Side-chain swaps in a nanobody against a Pseudomonas protein

The target is a methylated-DNA--protein-cysteine methyltransferase-related protein from Pseudomonas.

Target sequence: MNCDPSPTQTPADIRREALYSTLMQVPAGSVVTYGQLAGLAGLGRAARWVGRTLSQLPEGSRLPWHRVVAAGGRISLPAGSPSGDEQRARLRDEGLSIVNNRVDIQRHGWRPIEHYG

Starting nanobody, numbered sequentially along the chain: QVQLVESGGGLVQAGGSLRLSCAASGRTSIIKYIGWFRRAPGKEREFVATIRWKDGSEFYTDSVKGRFTISRDHAKNTVSLQMNSLRPEDTAVYYCAAHKGLIATLRDEDWDYWGQGTRVTVSA

Structure prediction before any mutation:
Amino acid sequence: MNCDPSPTQTPADIRREALYSTLMQVPAGSVVTYGQLAGLAGLGRAARWVGRTLSQLPEGSRLPWHRVVAAGGRISLPAGSPSGDEQRARLRDEGLSIVNNRVDIQRHGWRPIEHYG
Amino acid sequence: QVQLVESGGGLVQAGGSLRLSCAASGRTSIIKYIGWFRRAPGKEREFVATIRWKDGSEFYTDSVKGRFTISRDHAKNTVSLQMNSLRPEDTAVYYCAAHKGLIATLRDEDWDYWGQGTRVTVSA
Repeated sequence: MNCDPSPTQTPADIRREALYSTLMQVPAGSVVTYGQLAGLAGLGRAARWVGRTLSQLPEGSRLPWHRVVAAGGRISLPAGSPSGDEQRARLRDEGLSIVNNRVDIQRHGWRPIEHYG
Repeated sequence: QVQLVESGGGLVQAGGSLRLSCAASGRTSIIKYIGWFRRAPGKEREFVATIRWKDGSEFYTDSVKGRFTISRDHAKNTVSLQMNSLRPEDTAVYYCAAHKGLIATLRDEDWDYWGQGTRVTVSA
């Protein structure tokens, strides 16, 4: 990845980089909602934009997109779909249980004010 | 840029079959998924089926499972939707769509390229 310290090229590039850098901070075993991630990234109320932007990630991306869930911990990508099955498998590998299509966000929700933890 | 052209729509009696086709052209190497959405009269556009281009993995909305089959012809850059046991509630404009990113959602607003649509009418 080529990192340029000069000003970024477009407002969309700036927003994507903010999203990506925030998402990279979500540790294994934790989840955030689309709306929470948007807020933490300084993007305001942009949950739909976050979902669309994550859907655009290239093959081989190392961003932990699987740690992003819908409100209440619901997994919006359907079971049986390629990406939905991958997300569920990766969350389970990180120690999260999925019950009735939800992860326990009360237990596993990321609390970024504790950035070290 | 990717262009998508649907064909195969028409009028059919309930219980009948139709085969829709979607031809992709342009920068087709960037496509990861091709799928079908439909818009019934008075309703919002809804997801029907998708196929992941790389490995042919298929996914269907519940209302069409067992009746519709999505398939690809990799050599011709085409995707087909075989629609069997058609019902009046399958009446809609059917749209071919393509997605270039790693994750295909069921929301039409997340898909990148769209055909013009082909009308399917299923009479009782």

All structures here are computed rather than measured, as is every verdict on whether a swap strengthens, weakens or maintains binding.

1. A104N, in CDR3, is predicted to be helpful. The alanine only grazes target L77 and S83. Asparagine rests against S83, hydrogen-bonds to target S81 and to both the side chain and backbone of S83, and adds a bond from its own backbone to S83. An amide can both donate and accept hydrogen bonds, which probably suits this pair of serines. The variant becomes the baseline.

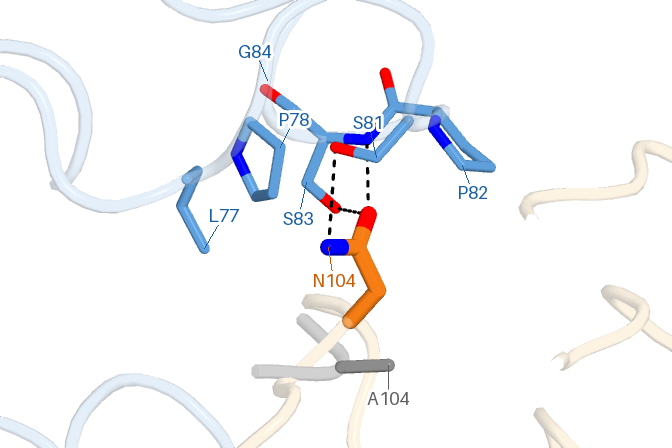
A104N beside target L77, S81 and S83, with the old side chain gray, the new one orange and target residues blue. Only one of the repeated predictions is pictured each time, with dashes for its possible hydrogen bonds; the text counts only contacts that most of the models share.

2. Y33I, in CDR1, is predicted to be very harmful. Y33 hydrogen-bonds to target S83 in the starting design, though in the baseline it only brushes P82 and S83. With isoleucine, the nanobody has no reliable modelled placement. Such light contacts do not explain so large a loss.

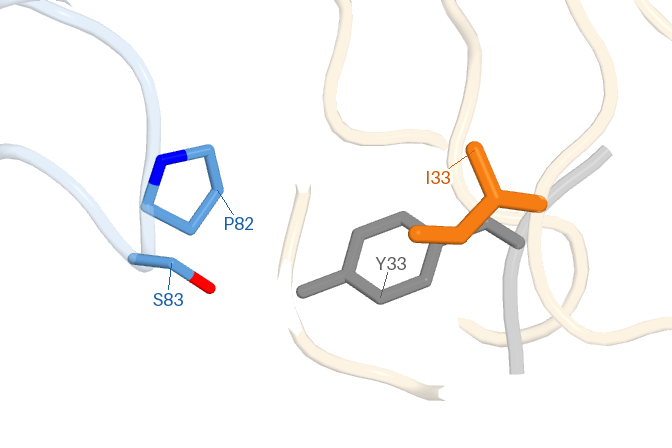
Y33I with target P82 and S83.

3. The prediction for K32Y, also in CDR1, is strongly harmful. The lysine lies against target E59, while the tyrosine variant cannot be positioned with confidence. A flexible, positive side chain may suit this acidic neighbour better than a bulky neutral ring, although K32 makes no modelled salt bridge.

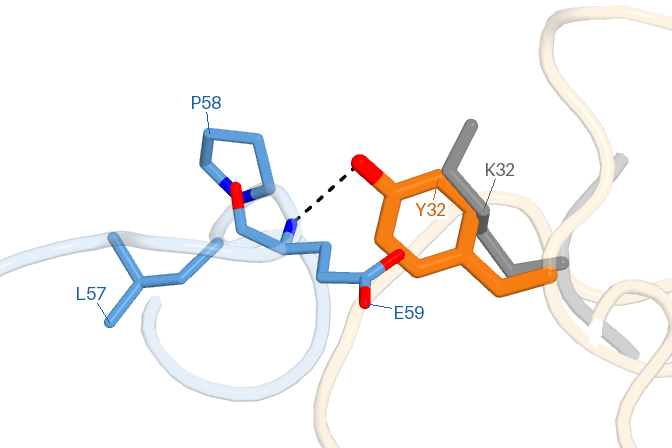
K32Y near target L57, P58 and E59.

4. I103H, in CDR3, is expected to do great harm. The isoleucine nestles among target S55, W65, L77 and S83, and histidine yields no dependable complex. A polar ring is plausibly a poor partner for the nonpolar surfaces of W65 and L77.

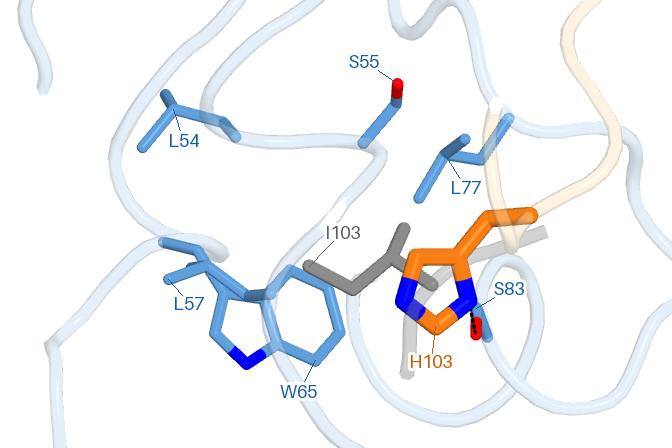
I103H among target S55, W65, L77 and S83.

5. I103L is also predicted to be very harmful. Leucine has the size and nonpolar character of isoleucine, yet the fit against target S55, W65, L77 and S83 gives way to an uncertain placement. Polarity alone therefore cannot explain both swaps here. The site may depend on the shape of isoleucine, which branches closer to the backbone.

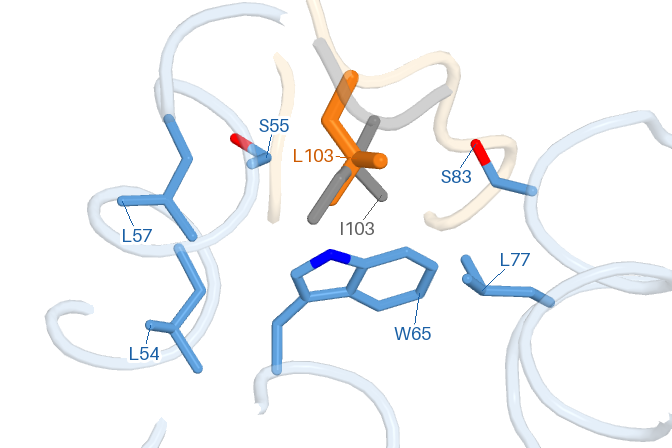
I103L with target S55, W65, L77 and S83 around it.

6. L106F, further along CDR3, comes out as highly harmful in the prediction. Leucine leans on target P78, and no trustworthy arrangement emerges with phenylalanine. Aromatic rings often sit well on proline, so the trouble may be a lack of room for this larger, stiffer group.

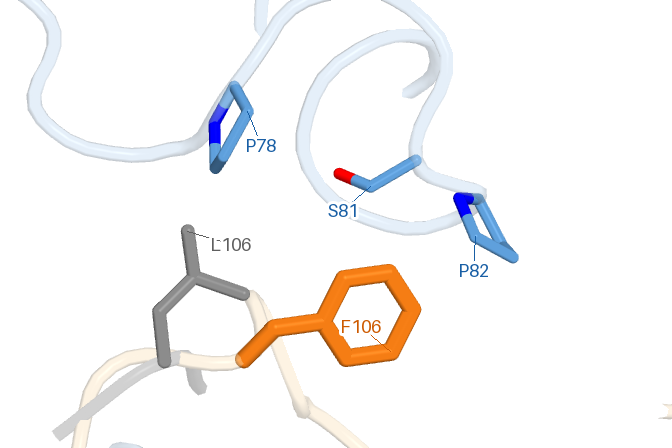
L106F next to target P78, S81 and P82.

7. The CDR3 swap G101Q is predicted to be severely harmful. Glycine skims target S55, Q56 and L57, whereas the glutamine variant finds no convincing binding position. The loop may pass too close to the target to admit this side chain, or may need a backbone shape that glycine adopts more easily.

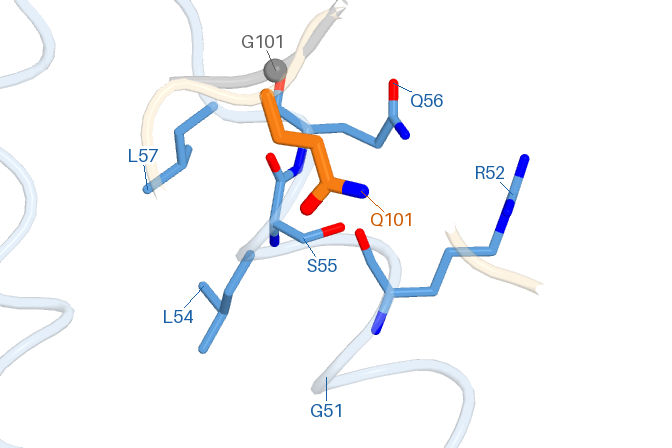
G101Q laid onto the earlier design's pose, with target S55, Q56 and L57.

8. N104G is computed to be very harmful. It removes the amide that bonds to target S81 and S83, and the resulting complex is too uncertain to interpret. Alanine also lacks that amide but still gives a defined interface in the starting design, so added loop flexibility may contribute.

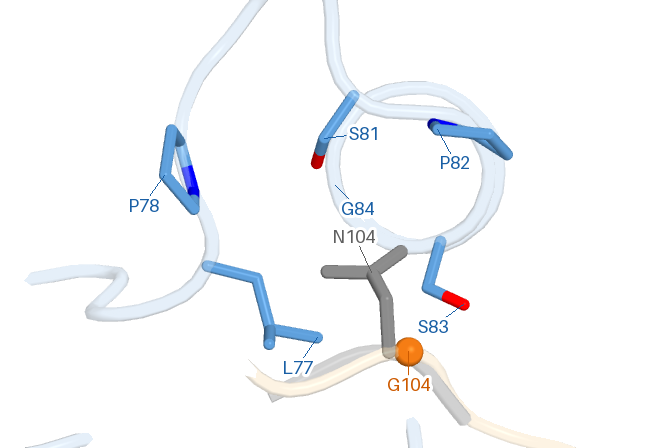
N104G alongside target S81, P82 and S83.

9. For I103F, the predicted effect is strongly harmful. The isoleucine contacts with target S55, W65, L77 and S83 have no reliable counterpart in the variant. A polar ring, an isomer and a larger nonpolar ring all fare badly, which suggests a close shape requirement. The baseline still carries only A104N.

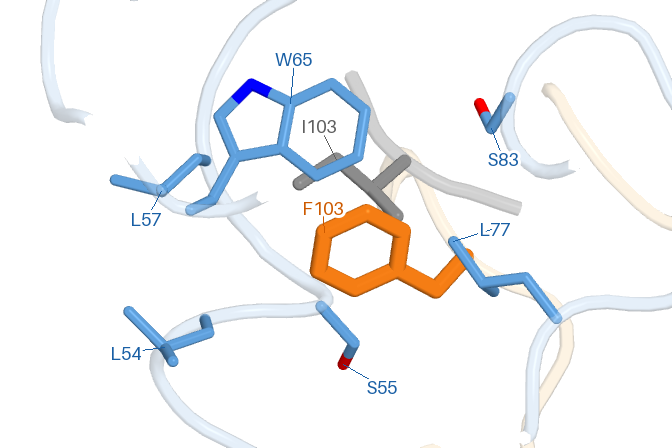
I103F amid target S55, W65, L77 and S83.

10. D112N, in CDR3, is predicted to help. Aspartate hardly reaches target Q56, while asparagine hydrogen-bonds to it, perhaps because the neutral amide offers a donor that aspartate lacks. Elsewhere, binder T105 settles on target L77 and binder D110 on target S55, while binder N104 loses its packing and side-chain bonds to target S83. The baseline is now A104N/D112N.

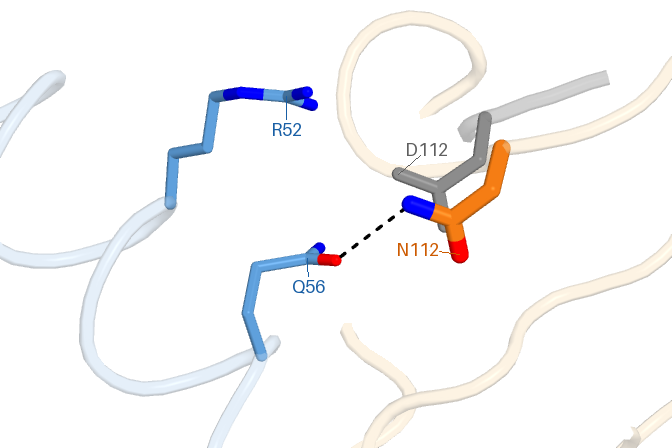
D112N with target R52 and Q56.

11. F59P, in CDR2, is predicted to be harmful. Phenylalanine covers target P78, G80 and S81, and proline keeps no consistent contact. Binder E58 now meets target P82, and binder Y60 meets target G80 and S81, but binder R52, H99 and D110 each lose a packing contact. Without the broad ring, the interface appears to shift into a poorer arrangement.

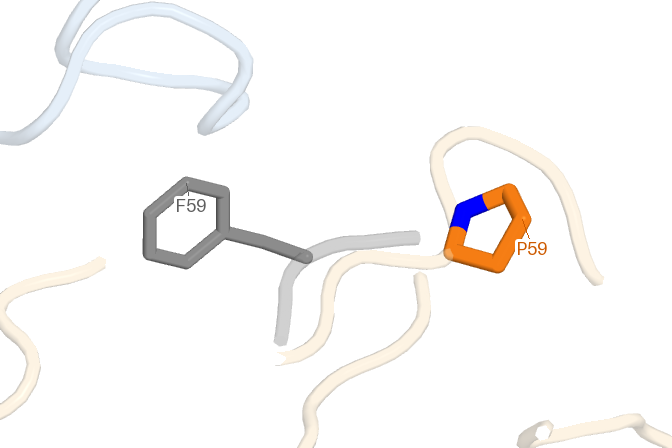
F59P, with the old binder laid onto the new pose and no target residue close enough to draw.

12. A harmful effect is predicted for N104L. In the current baseline N104 shows only the bond from its backbone to target S83, and leucine keeps it. Binder R107 gains a bond to the backbone of target R48, while the T105 and D110 contacts from round 10 disappear. Leucine may be a poorer match for the nearby serines, but the direct contacts do not explain the drop.

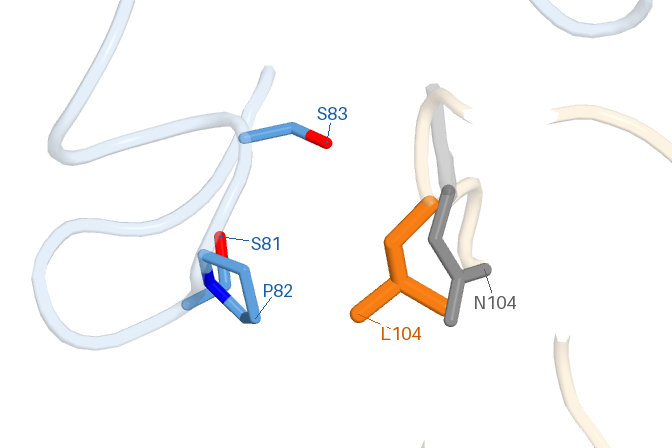
N104L by target S81, P82 and S83.

13. L102Y, in CDR3, is predicted to be very helpful. Both residues form a backbone-to-backbone hydrogen bond with target L57 and rest on target E59. Tyrosine also lies against target W65 and E86 and hydrogen-bonds to E86, so a ring with a polar tip seems well matched to this mixed surface. Binder N104 recovers its side-chain bonds to target S81 and S83, although binder T105 leaves target L77. The baseline becomes L102Y/A104N/D112N.

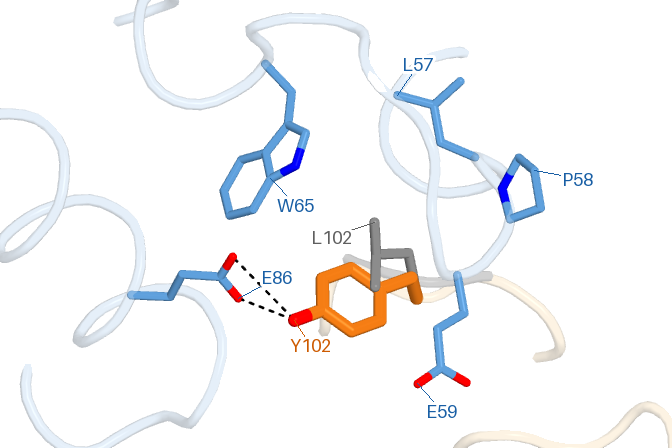
L102Y with target L57, E59, W65 and E86.

14. E58L, in CDR2, is predicted to be harmless, leaving binding about the same. Glutamate and leucine each make only glancing contact with target G80, so this side chain probably contributes little to the interface. The swap is not carried forward.

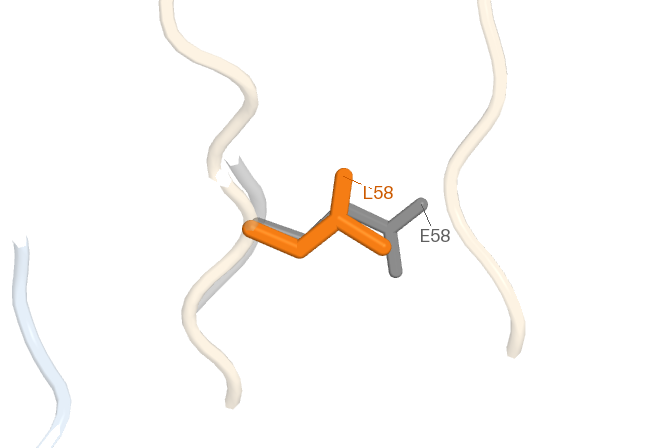
E58L, with no target residue near enough to be drawn.

15. F59H is expected to be harmful. Histidine stays against target G80 and S81 and hydrogen-bonds to their backbones, but gives up the contact that phenylalanine makes with target P78. Binder I103 picks up target S55 and L57, and binder T105 regains target L77, while binder N104 loses its side-chain bonds to the two serines. The new contacts apparently fail to repay these losses. Both swaps at binder position 59 forfeit P78, which suggests that covering this proline matters.

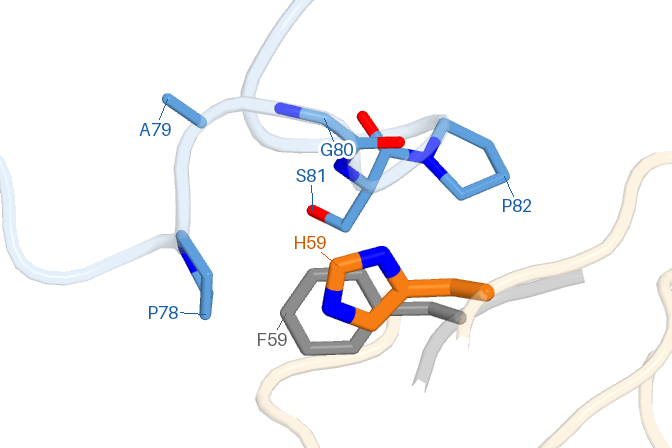
F59H beside target P78, G80 and S81.

The best design overall is L102Y/A104N/D112N, which has a confidently modelled interface and is predicted to bind far better than the starting nanobody.

Final sequence: QVQLVESGGGLVQAGGSLRLSCAASGRTSIIKYIGWFRRAPGKEREFVATIRWKDGSEFYTDSVKGRFTISRDHAKNTVSLQMNSLRPEDTAVYYCAAHKGYINTLRDEDWNYWGQGTRVTVSA

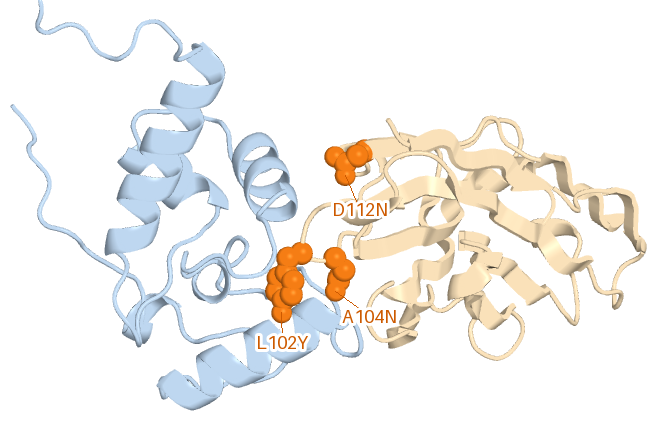
The whole final complex, with the target pale blue, the binder pale orange and the side chains that differ from the start as orange spheres.

Against this target, the predictions favor an interface carried mainly by CDR3. They prefer tyrosine at binder position 102, reaching target W65 and E86 while its backbone pairs with target L57, and isoleucine at 103, fitted against target W65 and L77. Small neutral amides suit the polar sites, with binder N104 facing target S81 and S83 and binder N112 facing target Q56. Binder L106 and, from CDR2, F59 supply nonpolar cover for target P78.

The final model also has salt bridges from binder K54 to target E59 and from binder E109 to target R48, with binder R52 resting on target P82 and binder H99 and D110 on target S55. No round tests how much these contribute.

The predictions argue against rings or even leucine at binder position 103, phenylalanine at 106, glycine or leucine at 104, and proline or histidine at 59. They also favor keeping binder G101, K32 and Y33 despite their modest contacts, although each is tested with only one replacement. Binder position 58 tolerates leucine without benefit. Each swap predicted to help adds hydrogen bonding where the binder already touches the target, but F59H suggests that new bonds may not be worth having when existing contacts are lost.